The target is a DUF4920 domain-containing protein from Bacteroidota, possibly a single domain of it.

Target sequence: MKKLLFAGTFAALLFSCNSESAPAEEAATETTETEAPAEPQTFGEAITADGAISYQDLSSKMETEAADSVAVKFTGTVQEVCQAKGCWMTIASDDPDAEPIMVRFKDYGFFMPKDIAGRKVIMDGYAFVEETPVDELRHYAEDAGKSQEEIEAITEPKKETKFLASGVLLLEE

Starting binder sequence: QKKLKYKNMEELIREFDKEADKYQREYRRMKKNGENTKEAMEEFEKMFDEHLEQLEEFRKKKRQ

Predicted starting complex, target first:
Amino acid sequence: MKKLLFAGTFAALLFSCNSESAPAEEAATETTETEAPAEPQTFGEAITADGAISYQDLSSKMETEAADSVAVKFTGTVQEVCQAKGCWMTIASDDPDAEPIMVRFKDYGFFMPKDIAGRKVIMDGYAFVEETPVDELRHYAEDAGKSQEEIEAITEPKKETKFLASGVLLLEE
Amino acid sequence: QKKLKYKNMEELIREFDKEADKYQREYRRMKKNGENTKEAMEEFEKMFDEHLEQLEEFRKKKRQ
Repeated sequence: MKKLLFAGTFAALLFSCNSESAPAEEAATETTETEAPAEPQTFGEAITADGAISYQDLSSKMETEAADSVAVKFTGTVQEVCQAKGCWMTIASDDPDAEPIMVRFKDYGFFMPKDIAGRKVIMDGYAFVEETPVDELRHYAEDAGKSQEEIEAITEPKKETKFLASGVLLLEE
Repeated sequence: QKKLKYKNMEELIREFDKEADKYQREYRRMKKNGENTKEAMEEFEKMFDEHLEQLEEFRKKKRQ
């Protein structure tokens, strides 16, 4: 029945439509804002992850250099954070025999969030050895209810490796 | 009874570190013994706040 006379003219329109610039535009260069990448969160001085060493490497470095303090960038997993102000944290080793490293923040100029246990961090600052004298160790043992024999067995000071961070990078995991 | 008095910022930081060490050791002991640590942590926070206020006073003086 119906003959659309789209006479060539109409065909020309169809040809127009045929090549119609679909209403697409694609000059959409910025595919969107989803490319707003998350930056790792920085506390204190801004630092990068480059050159960070592990717990094991830090321990070896402290022993090899025979230095009381070592400037170093150190990485590890947060074990515990101060629940009062975030004013210290501890870093665990994968080695179950290794003691956690106590970390404090330079001049108390910044603090860590309280809910970051289990997260990885990069820390730039100084590793150092802190010594607790025998009389203080004995006092702590007495406060802990140790026997007199246990207290008297304490005859040498205790040395602990600690870290003073000037900057911390909280990694995304 | 004596208020905290410090000659300069460096002395304040050194003494603050000593106080923080003492509280930290006690806090660890309380946790190990299963003791309630909430009050101790609140007192620790108050002590820290007092020292931070004094630190800020020193920082303001340096800046003028």

All structures and all effects of mutations described here were predicted by computation, not measured.

## Step 1: Y23->D

Y23->D appeared highly beneficial to predicted binding. In the binder's first helix, Y23 had made no consistent contact with the target, whereas D23 rested against the target's loop residue W88 and hydrogen-bonded to it. A short carboxylate can accept a bond from the tryptophan ring NH, which may explain the gain. Binder D17 also gained a backbone hydrogen bond to target Y108. The mutation was carried forward.

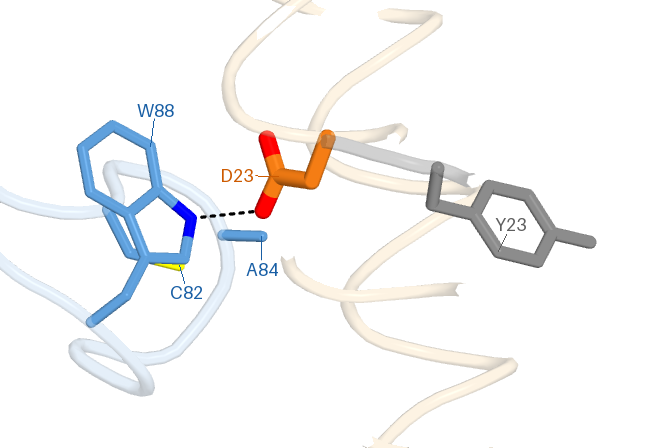
Y23->D near target C82, A84 and W88, with the old side chain in gray, the new one in orange and target residues in blue. Dashes in these pictures mark polar contacts in a single prediction; the text goes by what most predictions agree on, which may be fewer bonds.

## Step 2: A20->V

A20->V had essentially no effect on the modelled interaction. The first-helix alanine had only grazed target W88, M102 and Y108, while the larger valine lay against C87, W88, R104 and Y108. Binder D23 and F48, however, lost packing against target W88 and A84, respectively, perhaps offsetting the fuller fit. A20 was retained.

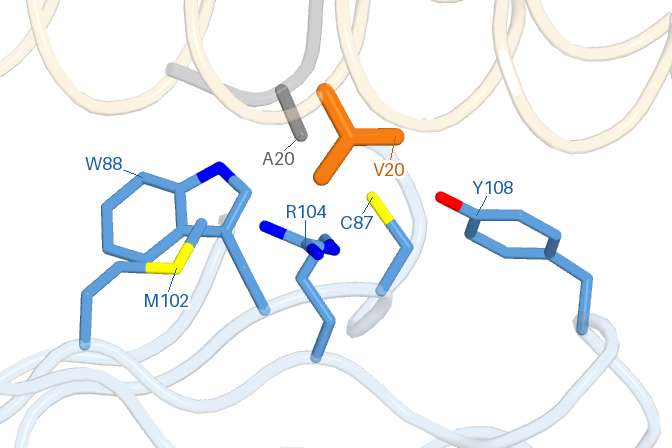
A20->V among target C87, W88, M102, R104 and Y108.

## Step 3: R59->H

With R59->H in place, the binder was predicted to underperform the best design so far. R59, late in the second helix, had hydrogen-bonded to the backbone of target D107. Histidine made no lasting contact, probably because it lacked arginine's reach. A salt bridge between binder E45 and target K85 did not compensate, and R59 stayed.

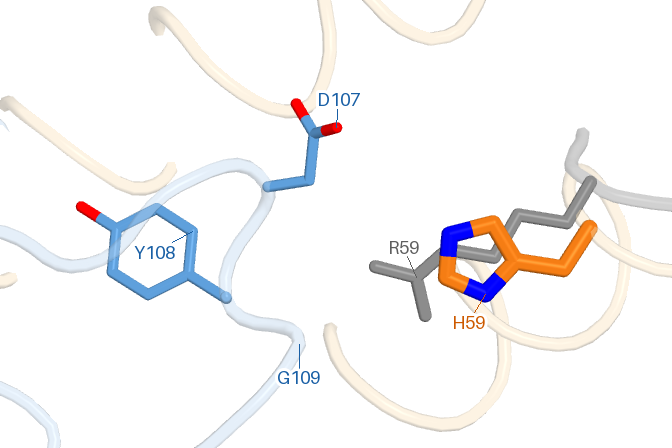
R59->H beside target D107, Y108 and G109.

## Step 4: E45->F

Next to the best design so far, the E45->F variant bound worse in the model. E45, in the second helix, had touched target A84, and phenylalanine touched both A84 and K85. A large hydrophobic ring may have been a poor neighbor for the charged lysine, and binder F48 lost its own contact with A84. The mutation was discarded.

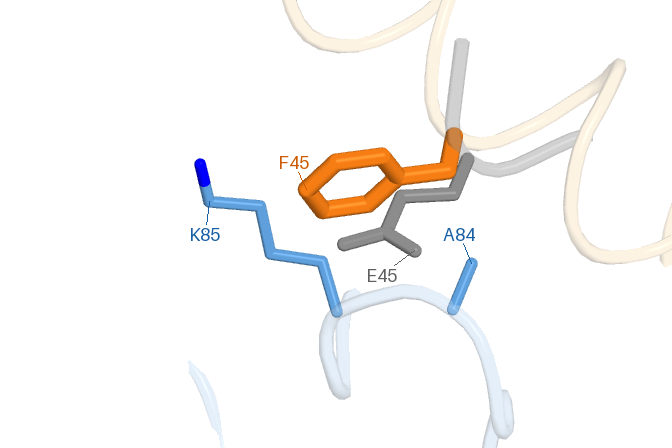
E45->F beside target A84 and K85.

## Step 5: D23->F

Introduced into the binder, D23->F severely compromised the predicted affinity. Phenylalanine still leaned on target W88 but had no polar group to preserve the hydrogen bond. Binder D17 also lost its packing against target R104 and its backbone bond to Y108. Together with the original tyrosine, this suggested that an aromatic ring was ill-suited to the position. D23 remained.

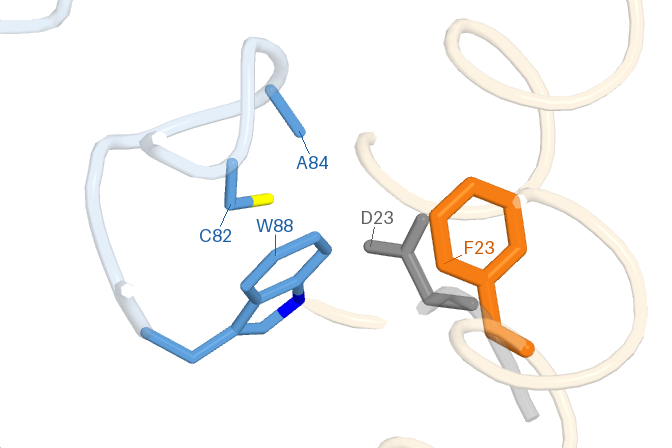
D23->F near target C82, A84 and W88.

## Step 6: I13->Q

The I13->Q variant was expected to be a weaker binder than the best design so far. The first-helix isoleucine had rested against target D107. Glutamine instead touched K106 and hydrogen-bonded to the target backbone at F105 and D107, while several second-helix contacts with target A84 and K85 disappeared. The new bonds may not have repaid the cost of removing water from the amide. I13 was kept.

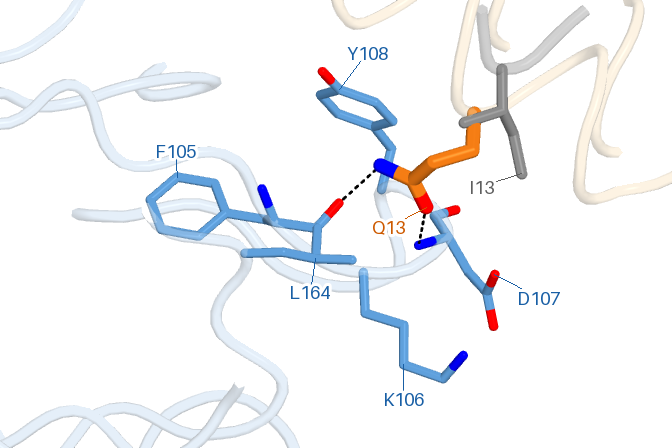
I13->Q near target F105, K106, D107, Y108 and L164.

## Step 7: A20->P

A20->P appeared detrimental to predicted binding. Proline met target W88, M102 and R104 more fully than alanine had met the surface, but binder D21, the next residue, lost its salt bridge with R104. Proline lacks the backbone NH that a helix needs, so it may have distorted this segment in a way valine had not. The mutation was dropped.

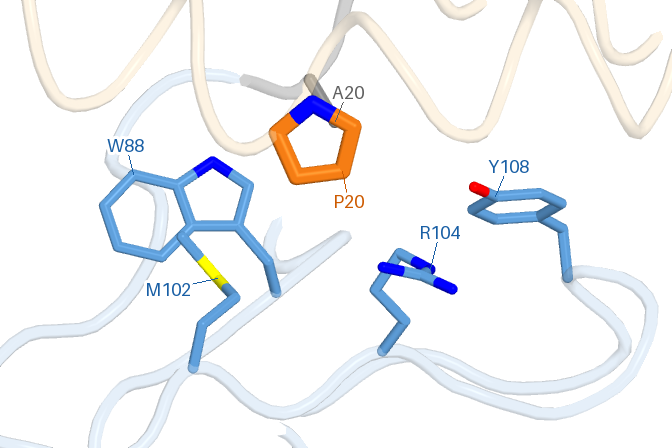
A20->P near target W88, M102, R104 and Y108, with the old binder laid onto the new pose.

## Step 8: F16->R

F16->R was computed to be unfavorable for the interaction. F16, in the first helix, had nestled against target C87 and Y108. Arginine kept the Y108 contact and added a backbone hydrogen bond to it, but no longer touched C87. Placing a charge between these largely nonpolar residues, with no salt bridge to balance it, was a plausible cost. The arginine was not adopted.

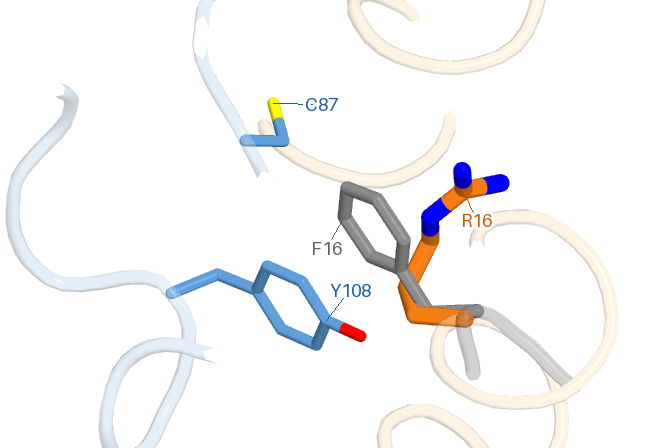
F16->R beside target C87 and Y108.

## Step 9: I13->A

With I13->A in place, the modelled binder fell short of the best design so far. Alanine gave up the contact with target D107 and only brushed Y108. Since both a smaller and a more polar residue had now fared worse, the position seemed to need nonpolar bulk. Isoleucine was again retained.

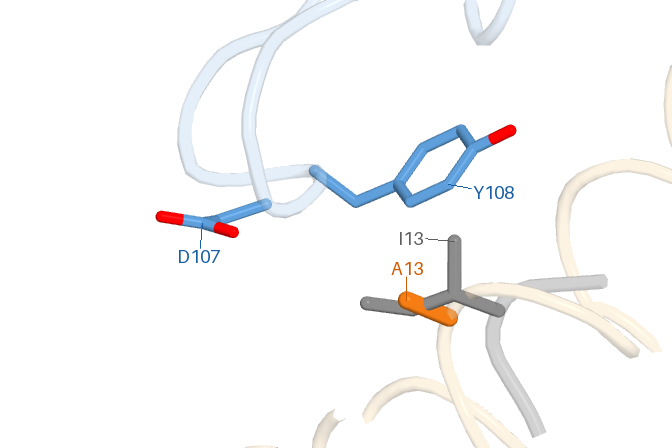
I13->A near target D107 and Y108.

## Step 10: F16->M

Next to the best design so far, the F16->M variant was predicted to bind better. Methionine lost phenylalanine's contact with target C87, stayed against Y108 and formed a backbone hydrogen bond to it. Arginine had done the same, so those contacts alone could not explain the gain. A flexible, uncharged chain may simply have fitted best, and binder F44 now reached target A84 and C87. The mutation was carried forward alongside D23.

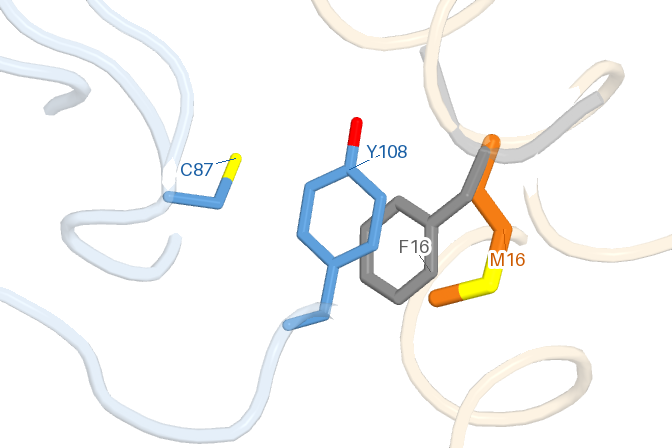
F16->M beside target C87 and Y108.

## Step 11: F48->W

Introduced into the binder, F48->W lowered the computed affinity. F48, in the second helix, had contacted target C87, Y108 and F111, and tryptophan exchanged F111 for A84. Binder D23 lost its hydrogen bond to target W88, and binder Y27 lost its contact with the same residue. The larger ring had probably displaced the binder, and F48 was kept.

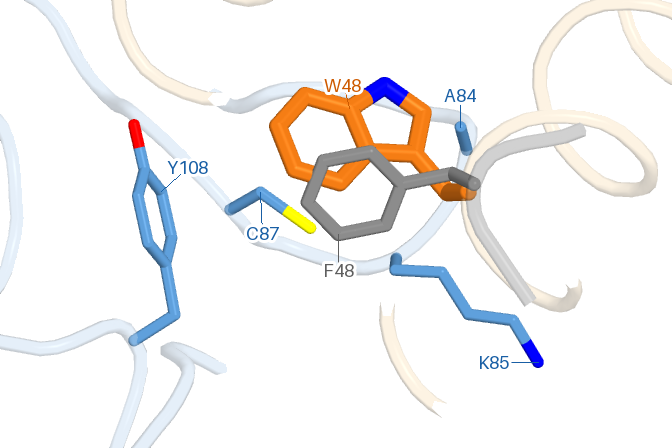
F48->W near target A84, K85, C87 and Y108, with the old binder laid onto the new pose.

## Step 12: L52->Q

The L52->Q variant was about equal to the best design so far in predicted binding. Both side chains lay against target F111 from the second helix. Glutamine's methylene groups could apparently stand in for leucine, suggesting that this contact did not require a fully hydrophobic residue. L52 stayed.

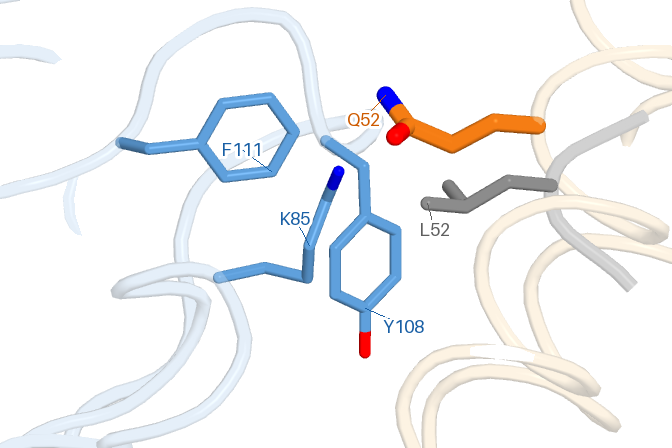
L52->Q near target K85, Y108 and F111.

## Step 13: Y27->R

Y27->R appeared inconsequential for predicted binding. The first-helix tyrosine had lain across target E80, Q83 and W88, whereas arginine only skimmed E80 and W88. Attraction to the acidic E80 might have offset the lost packing, but no salt bridge formed, and the contacts left the result unexplained. Y27 was retained.

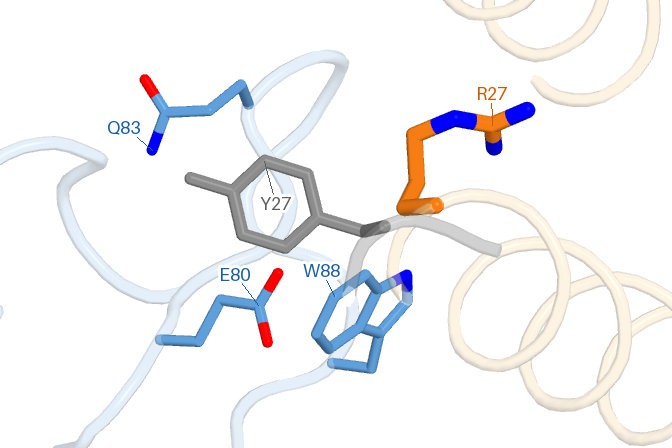
Y27->R beside target E80, Q83 and W88.

## Step 14: E45->G

E45->G had little or no effect on the computed interaction. Glycine made only marginal contact with target A84 and K85, while binder F44 gained a contact with target C82. The glutamate's contact with A84 thus seemed dispensable, and the position tolerated losing its side chain better than gaining a phenyl ring. The design was left unchanged.

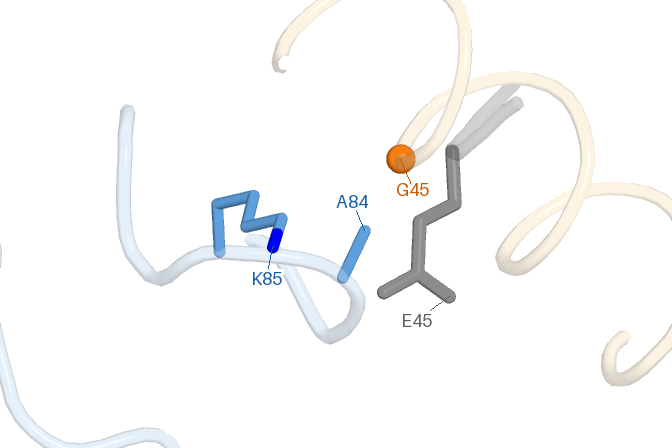
E45->G beside target A84 and K85.

## Step 15: K31->N

With K31->N in place, the binder roughly matched the best design so far in the prediction. Neither residue, late in the first helix, engaged the target consistently, which probably explained the indifference. A hydrogen bond arose between binder Q24 and target E80 without evident benefit. K31 remained.

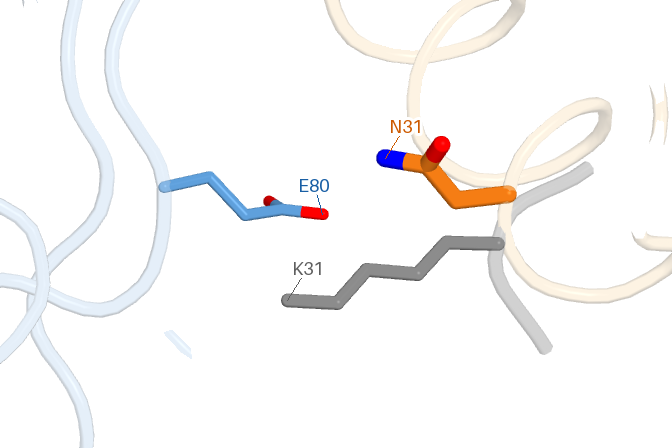
K31->N shown with target E80.

## Step 16: K22->E

Next to the best design so far, the K22->E variant was expected to bind about equally well. This first-helix position made no stable contact with the target as either lysine or glutamate, and no other contacts changed. Even a charge reversal seemed to matter little outside the interface. The mutation was not kept.

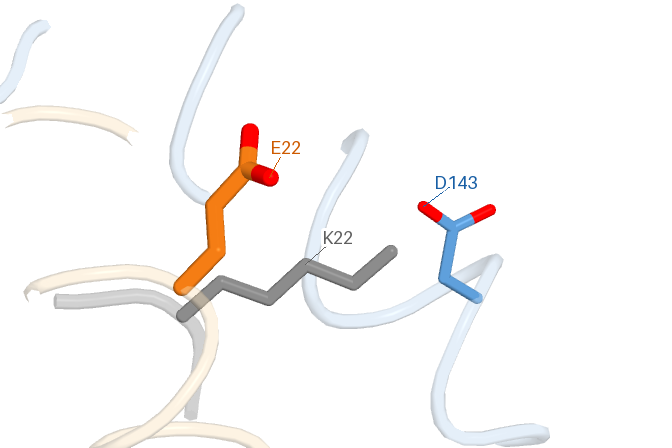
K22->E shown with target D143.

## Step 17: D23->Y

Introduced into the binder, D23->Y sharply reduced the predicted affinity. The original tyrosine, now tested alongside M16, touched target W88 but did not hydrogen-bond to it as aspartate had. Binder Y27, one helical turn away, also lost its contacts with target Q83 and W88, suggesting that the ring crowded this loop. D23 was retained.

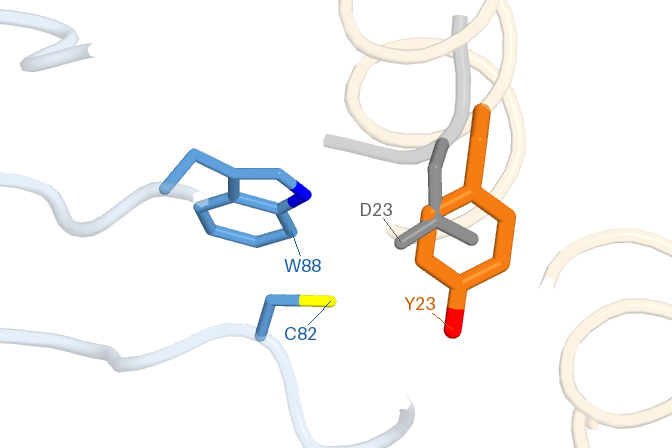
D23->Y near target C82 and W88.

## Step 18: D23->N

The D23->N variant was essentially no different from the best design so far in modelled binding. Asparagine, similar in size to aspartate but neutral, preserved the hydrogen bond to target W88. Across all four residues examined here, a short hydrogen-bonding side chain therefore seemed to matter more than negative charge. With nothing gained, D23 stayed.

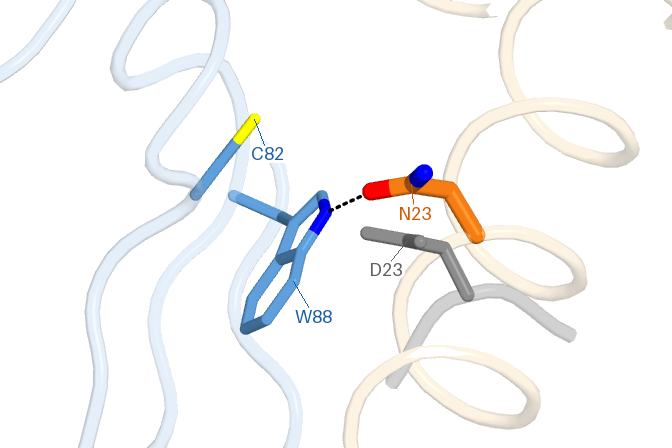
D23->N near target C82 and W88.

## The final design

The best design overall carried F16->M + Y23->D. It was predicted to bind far better than the starting binder, and its interface was modelled with confidence.

Final binder sequence: QKKLKYKNMEELIREMDKEADKDQREYRRMKKNGENTKEAMEEFEKMFDEHLEQLEEFRKKKRQ

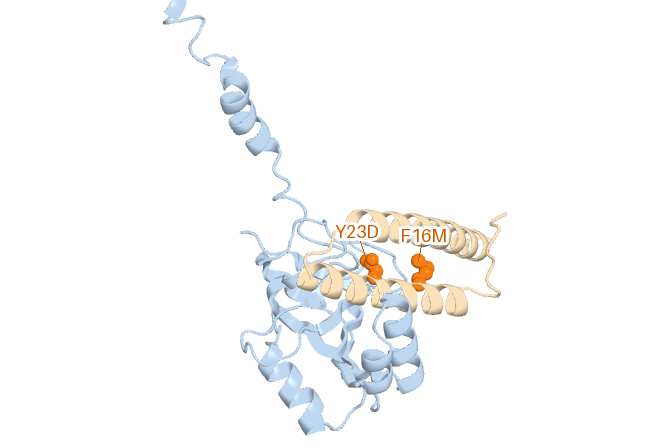
The final complex, with the target in pale blue, the binder in pale orange and the side chains of F16->M + Y23->D as orange spheres.

## What the target wanted from a binder

Above all, the predictions favored a short hydrogen-bonding residue, aspartate or asparagine, at binder position 23, facing target W88. Around the target loop containing D107, Y108 and F111, they favored nonpolar binder side chains of the right size: isoleucine at 13, methionine at 16 and phenylalanine at 48. They also favored arginine at binder position 59, which reached the backbone of target D107.

Binder D17 and D21 formed salt bridges with target R104, D21 also with K162, and binder D49 with target K85. Binder Q24 lay against target W88, T90 and M102, and binder F44 against A84 and C87. These residues were never mutated, so their importance remained untested. Binder positions 22, 27, 31 and 52 tolerated the substitutions tried, as did position 20 with valine and position 45 with glycine.

The predictions disfavored, in the binder, phenylalanine or tyrosine at 23, phenylalanine at 45, tryptophan at 48, arginine at 16, proline at 20, alanine or glutamine at 13, and histidine at 59. Added contacts alone did not improve predicted binding, and several variants that gained them lost others elsewhere.